The target is a colicin D immunity protein domain-containing protein from Betaproteobacteria.

Target sequence, possibly a single domain: MSNAAVEYGLLLKKFLDGAISVDEFRVTYFDRFKNEGRLNEPLFNLLDELFGDVDSFTTDQELLDENPEFYLDEKGLREKVQNVANRLSVLIYFENSK

Starting nanobody, numbered sequentially rather than by an antibody scheme: DVQLVESGGGLVQAGGSLRLSCAASGFTLSSYNMYWGRQAPGKGREWVSGISRRRGITAYAKSVKGRFTISRDNAKNTLYLQMNNLKPEDTALYYCARLNLDRVGDYYWGQGTQVTVSS

Structure prediction before any mutation:
Amino acid sequence: MSNAAVEYGLLLKKFLDGAISVDEFRVTYFDRFKNEGRLNEPLFNLLDELFGDVDSFTTDQELLDENPEFYLDEKGLREKVQNVANRLSVLIYFENSK
Amino acid sequence: DVQLVESGGGLVQAGGSLRLSCAASGFTLSSYNMYWGRQAPGKGREWVSGISRRRGITAYAKSVKGRFTISRDNAKNTLYLQMNNLKPEDTALYYCARLNLDRVGDYYWGQGTQVTVSS
């Protein structure tokens, strides 16, 4: 049950710590998320939010400049991932406390 | 199977309007960021517009901002591109796109719908 949440937490930490590149993170995240079977609703909603953020990453500077609310550069993506990692830690803590 | 089918293209005079449609099947449209792209003869493919999943935040290339409007109808599982004040440089094959999770870094594309703008 919480094993999936812990595995995502480790992946996000690797990215935030700089142990894997943005490209490696995106590949791994998409692959893992598409193969998820049955996640509890709070976990799914959180990871589904991040899925959209990872999809919005671009290196095209003109798109970034024209559409800062839609697209994320690496800094923006890292901020989104940090936010999700924090909220994920809270979900794991509450599940373990029950 | 993921399938995207564009329609609504045609020949129009400069200053005219067209509305393109992209009928999606095999997935729920609102669960993914959706995009329009185009390719003019002899040129590379370029992104035109995007609409984010959930919140529906929109994005536009500089060249079409203010003239094109992306939207979706989740009940019909259909993406739209309203194109106003069309110019000859908008002549291109237009196609919609979604991220391809089975081939990371790639997109599903439709076959496209031709828009030709005469001067």

All structures and outcomes here are computed predictions, with no binding measured in the lab.

What happens with L99S + V104A in the nanobody's CDR3, where L99 lies against the target's F30, F51 and D55, and V104 against its V27?

Predicted affinity decreases, so the starting nanobody remains the working design. The variant has no reliable binding pose. Both mutations shrink hydrophobic side chains, which probably leaves this largely nonpolar patch poorly covered.

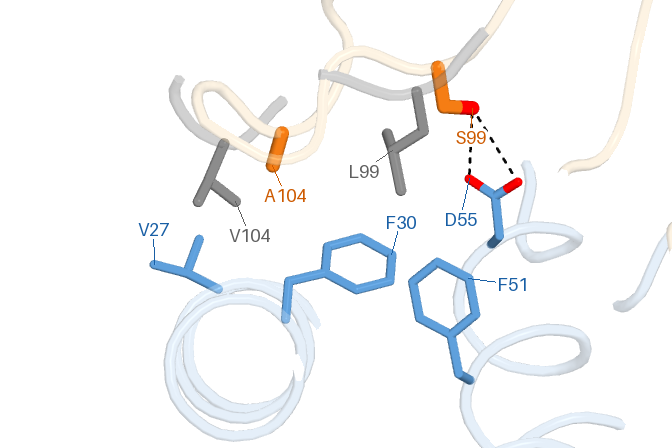
L99S + V104A is shown with old side chains in gray, new ones in orange, and target V27, F30, F51 and D55 in blue. Dashes in these pictures mark polar contacts in a single prediction; the discussion ignores those that don't recur across predictions.

How does A59Q + L101W fare? In CDR2, A59 touches target N67, F70 and Y71. In CDR3, L101 meets target F30, K34 and F51, and its backbone hydrogen-bonds to that lysine.

The pair ranks far lower and cannot be placed confidently on the target. Either larger side chain may crowd its aromatic neighbors, though their effects cannot be separated.

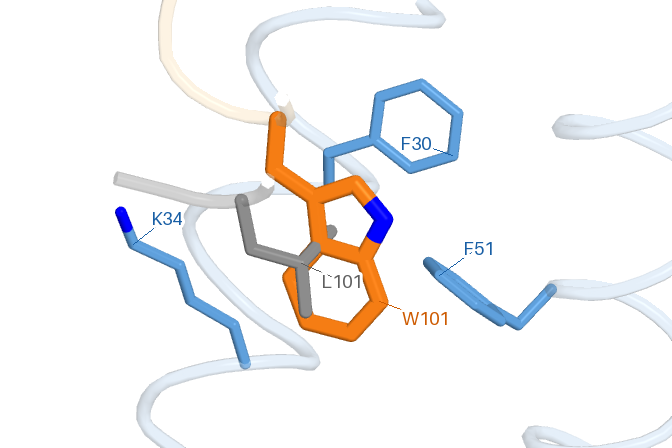
L101W appears beside target F30, K34 and F51.

What follows from N33K + S52L? N33 in CDR1 hydrogen-bonds to target S56 and touches its D55 and F70, while S52 in CDR2 rests on the same F70.

This variant is far inferior by the score, and its pose is uncertain. Lysine might seem a good partner for an aspartate, but these sites may have room only for short side chains.

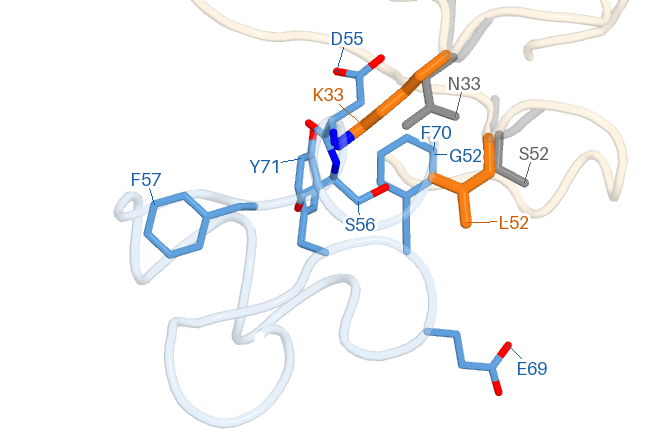
N33K + S52L is overlaid on the earlier pose, near target D55, S56 and F70.

What does R53K + I57T do in CDR2? R53 forms a salt bridge and a hydrogen bond with target D48, the latter to its backbone, and I57 lies against target E69 and F70.

Predicted affinity increases, and both mutations enter the working design. K53 keeps the salt bridge and also meets target F51, while T57 retains the isoleucine's partners. Lysine's slim chain may fit better beside the ring, or polar threonine may better suit the glutamate.

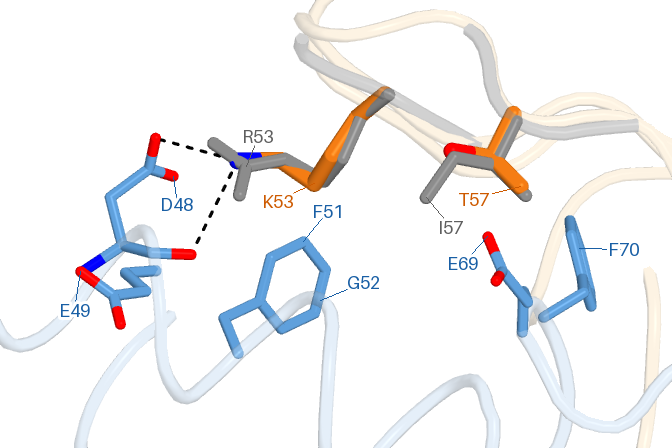
R53K + I57T is drawn with target D48, F51, E69 and F70.

How does CDR1 respond to S31M + N33S? S31 only grazes target F51, whereas N33 now touches target D55 and hydrogen-bonds to the target's S56 and G52 backbone.

The pair is predicted to destabilize the complex greatly, and no dependable pose emerges. Serine may be too short to make both of asparagine's hydrogen bonds, though the added methionine could also interfere.

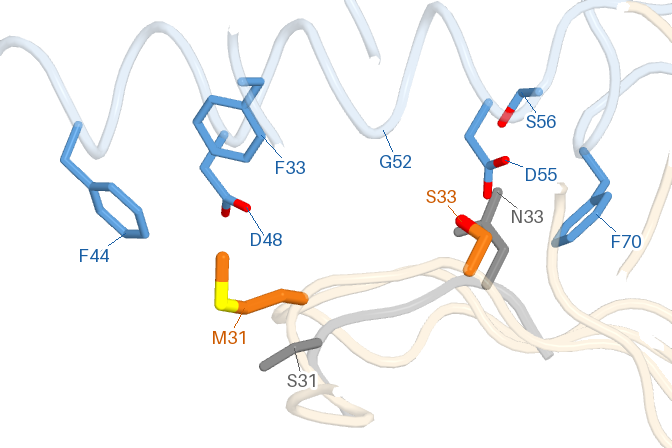
S31M + N33S is shown with target residues including G52, D55 and S56.

Where does I51W + K53R rank, given that I51 in CDR2 merely brushes target F70, and K53 pairs with target D48 while touching its F51?

It ranks far lower, with no trustworthy pose. Arginine at binder position 53 was compatible with the starting interface, so the bulky tryptophan, which could distort CDR2, is the likelier cause.

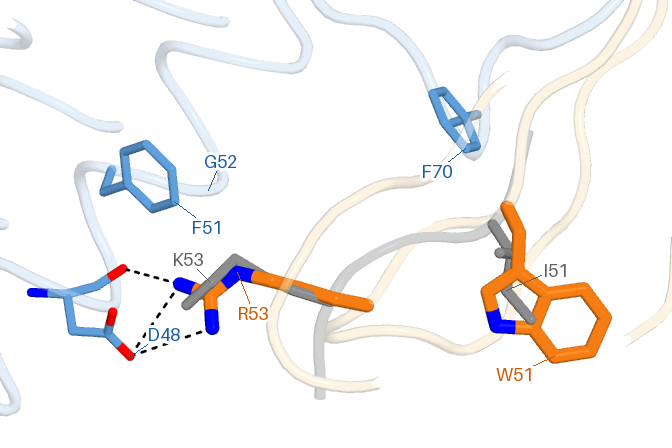
I51W + K53R appears with target D48, F51, G52 and F70.

What about K53R + R54H, which changes the binder's partner for target D48 along with a neighbor that scarcely reaches target E49?

The variant is inferior by the score. R53 keeps the salt bridge and hydrogen-bonds to the target's D48 backbone, H54 makes no steady contact, and binder V104 gains target F30. Removing a positive charge near two acidic residues plausibly hurts, as may the lost contact between position 53 and target F51.

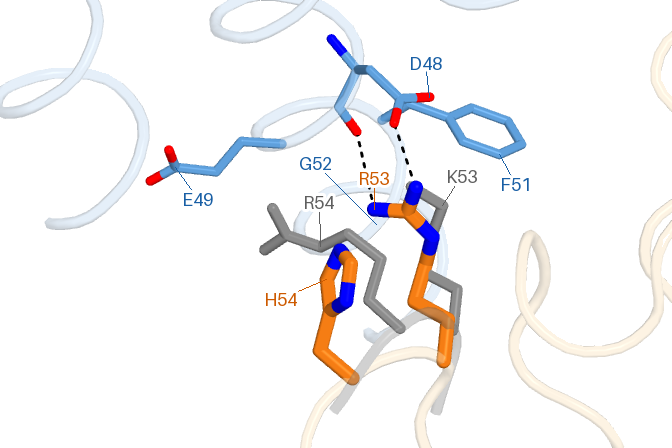
K53R + R54H is seen beside target D48, E49, F51 and G52.

What is the effect of L99R + V104P, with L99 now resting on target F30 and D55, and V104 on target V27?

Predicted affinity decreases sharply. Without a reliable pose, contacts cannot explain why. A new charge and a rigid proline together may be hard for this version of CDR3 to accommodate, but neither is tested alone.

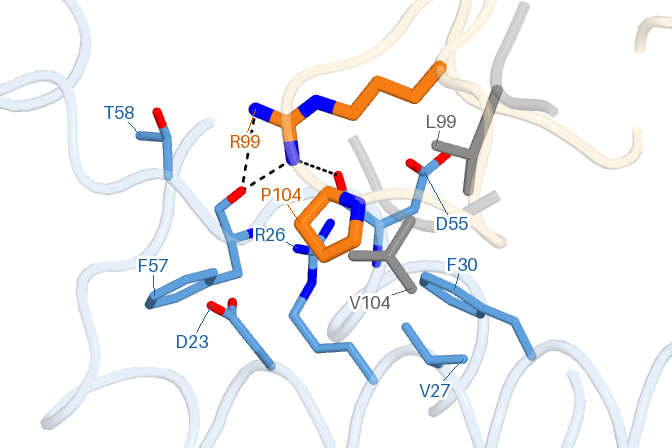
L99R + V104P is drawn with target R26, V27, F30 and D55.

How does G50F + S52F perform in CDR2, where G50 lightly touches target F70 and S52 sits against it?

It is far inferior by the score and yields no convincing pose. Aromatic rings can stack favorably, but small residues here probably leave the space that the target's ring occupies.

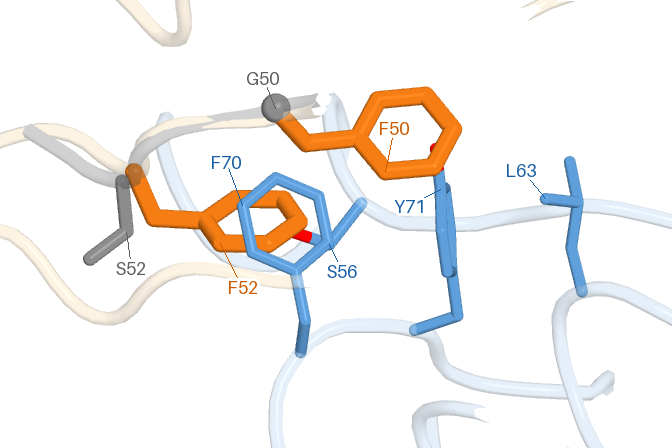
G50F + S52F is laid onto the earlier pose beside target S56, L63, F70 and Y71.

What comes of K53R + V104P, when K53 engages target D48 and F51, and V104 touches target V27?

Predicted affinity is about unchanged, and the working design stays. R53 bonds to both the side chain and backbone of target D48, with which binder R54 also gains a salt bridge. P104 covers target V27 and F30. Proline thus seems tolerable in this setting, although opposing effects could be cancelling.

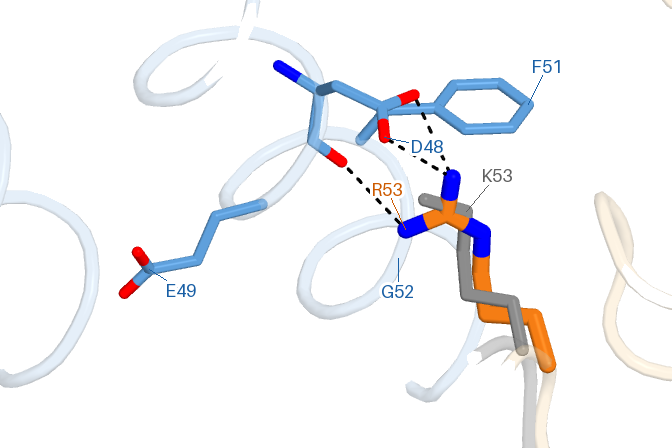
K53R is shown near target D48, E49, F51 and G52.

How does V104G + G105L affect CDR3, where V104 contacts target V27 and G105 has no steady partner?

The pair is predicted to stabilize the complex and is carried forward. G104 only skims target F30, but L105 lies across target D23, R26, V27 and F30. Elsewhere, binder R54 gains contact with target E49, and binder Y107 hydrogen-bonds to target D55. Placing a hydrophobic side chain one position later probably covers the helix better, perhaps helped by glycine's flexibility.

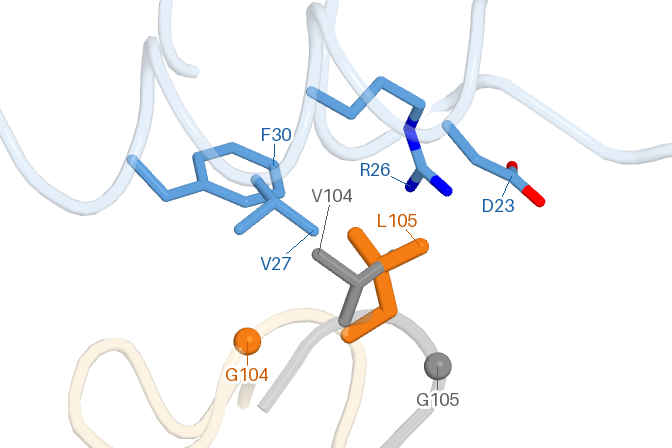
V104G + G105L appears with target D23, R26, V27 and F30.

What results from Y35H + G50Y? Y35 in CDR1 hydrogen-bonds to target D55 and leans on target F70, which binder G50 just reaches.

The variant ranks far lower, and its placement is unresolved. Histidine may not span the distance to the aspartate, and a ring at position 50 may again crowd the target's phenylalanine.

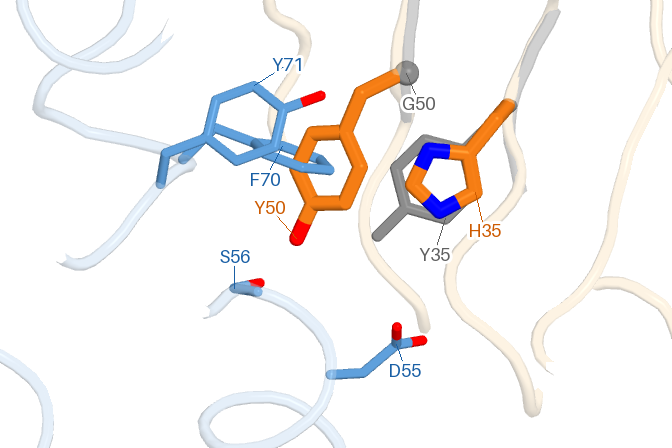
Y35H + G50Y is superimposed on the earlier pose with target D55, S56, F70 and Y71.

How does A59F + L101I compare, with A59 still against target N67, F70 and Y71, and L101 against target F30, K34 and F51?

A large decrease in predicted affinity follows, leaving no credible pose. Phenylalanine, like glutamine before it, may overfill the alanine's site, while isoleucine branches closer to the backbone than leucine and may fit differently. Both trials change these positions together, so the blame cannot be divided.

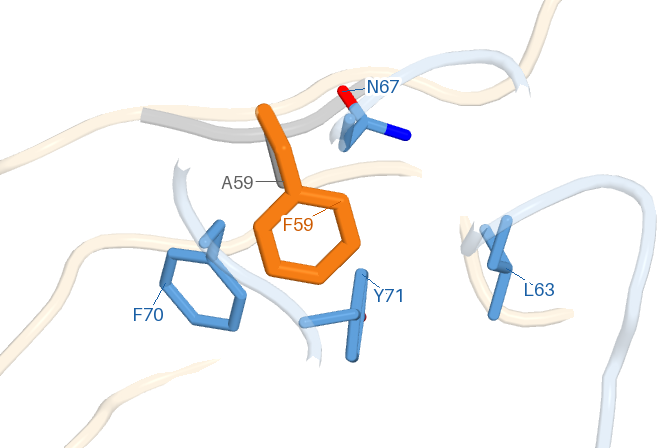
A59F is overlaid on the earlier pose among target L63, N67, F70 and Y71.

What does T57V + G104W bring, given that T57 lies against target E69 and F70, and G104 hardly touches target F30?

It is predicted to destabilize the complex severely. V57 keeps the same partners, and W104 reaches target V27. Binder N33 gains target F70 and the L101 backbone bonds to target K34, but binder L105 loses target D23 and R26, and binder A59 loses target Y71. Since valine resembles threonine in size, the tryptophan more likely drives this shift, perhaps by displacing its leucine neighbor.

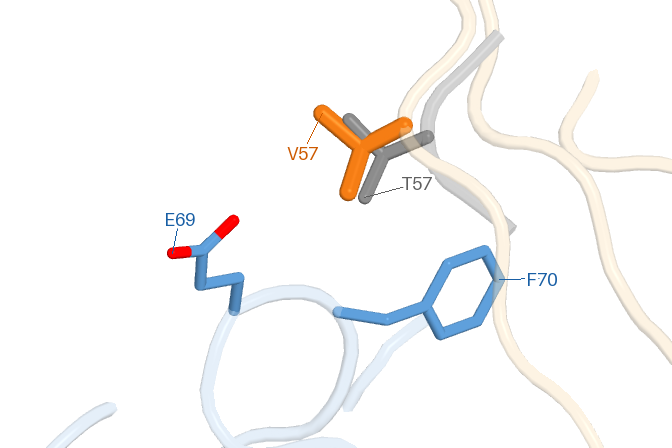
T57V is drawn beside target E69 and F70.

Where does Y35R + T58F land? Y35 hydrogen-bonds to target D55 and contacts its F70, while T58 in CDR2 grazes target N67 and F70.

By the score it is far inferior, with no pose firm enough to interpret. Arginine could in principle pair with the aspartate, but may poorly replace the tyrosine ring. Extra bulk at position 58 could also be responsible.

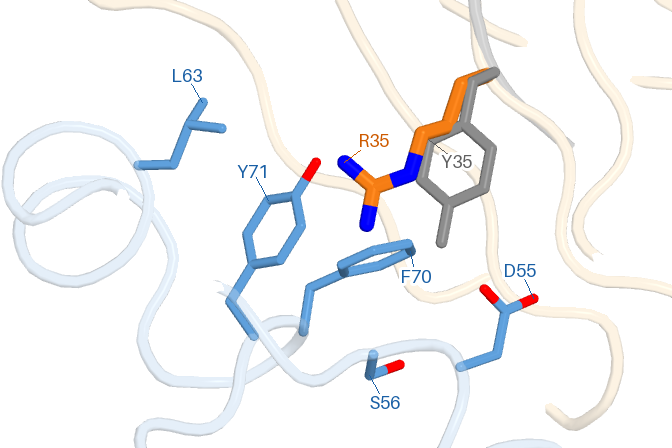
Y35R is laid onto the earlier pose with target D55, S56, L63, F70 and Y71.

What happens with L99R + R103Y in CDR3, where L99 touches target F30, F51 and D55, and R103 has no lasting target contact?

The variant ranks higher and becomes the working design. R99 stays against target F30, forms a salt bridge with target D55 and hydrogen-bonds to its backbone. Y103 makes no steady contact. The new pairing plausibly outweighs the nearby like charge of target R26 and the loss of the hydrogen bonds from binder Y35 and Y107 to target D55, though Y103 may help indirectly. L99R ranked far lower alongside V104P, so its value appears to depend on the surrounding loop.

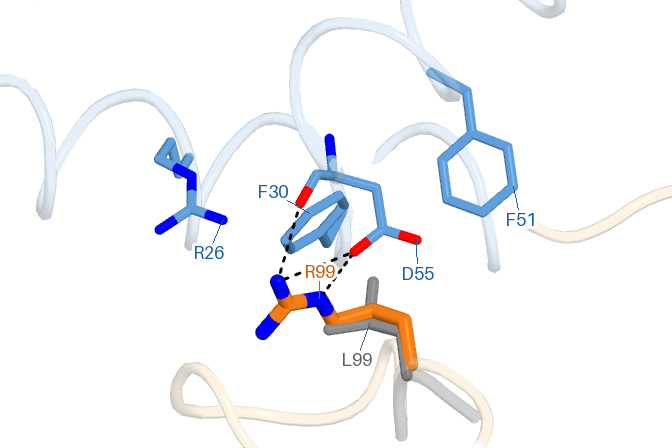
L99R is shown with target R26, F30, F51 and D55.

The best design overall carries R53K + I57T + L99R + R103Y + V104G + G105L. It ranks far higher than the start, and its interface is predicted with confidence.

Final sequence: DVQLVESGGGLVQAGGSLRLSCAASGFTLSSYNMYWGRQAPGKGREWVSGISKRRGTTAYAKSVKGRFTISRDNAKNTLYLQMNNLKPEDTALYYCARRNLDYGLDYYWGQGTQVTVSS

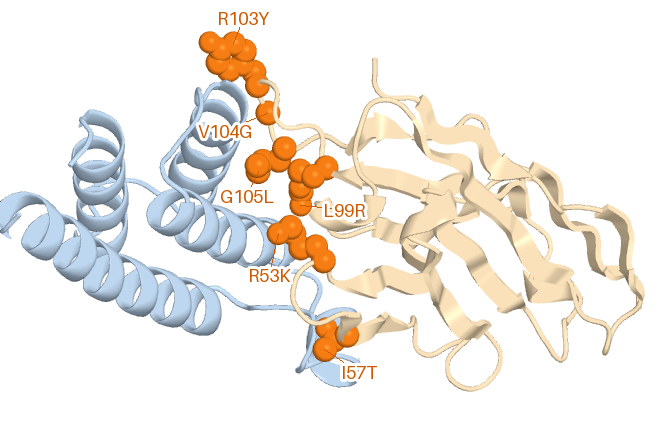
The whole final complex is shown with the target pale blue, the binder pale orange, and side chains that differ from the start as orange spheres.

The predictions favor a binder that combines hydrophobic cover with well-placed charges. Binder L101 and L105 cover the helical surface around target V27 and F30, and binder Y32 joins L101 on target F51. Basic side chains meet the acidic ones: binder K53 pairs with target D48, R54 with target E49 and D53, K65 with target E66, and R99, in a suitable loop, with target D55. Binder D102 complements target K34.

Near target S56 and F70, the predictions favor keeping the binder's hydrogen-bonding N33, aromatic Y35 and small G50, S52 and A59. They argue against bulk at those small positions, large aromatics at 51, 58 or 104, and replacing N33, Y35 or L101, with the caution that every one of these mutations was assessed as half of a pair.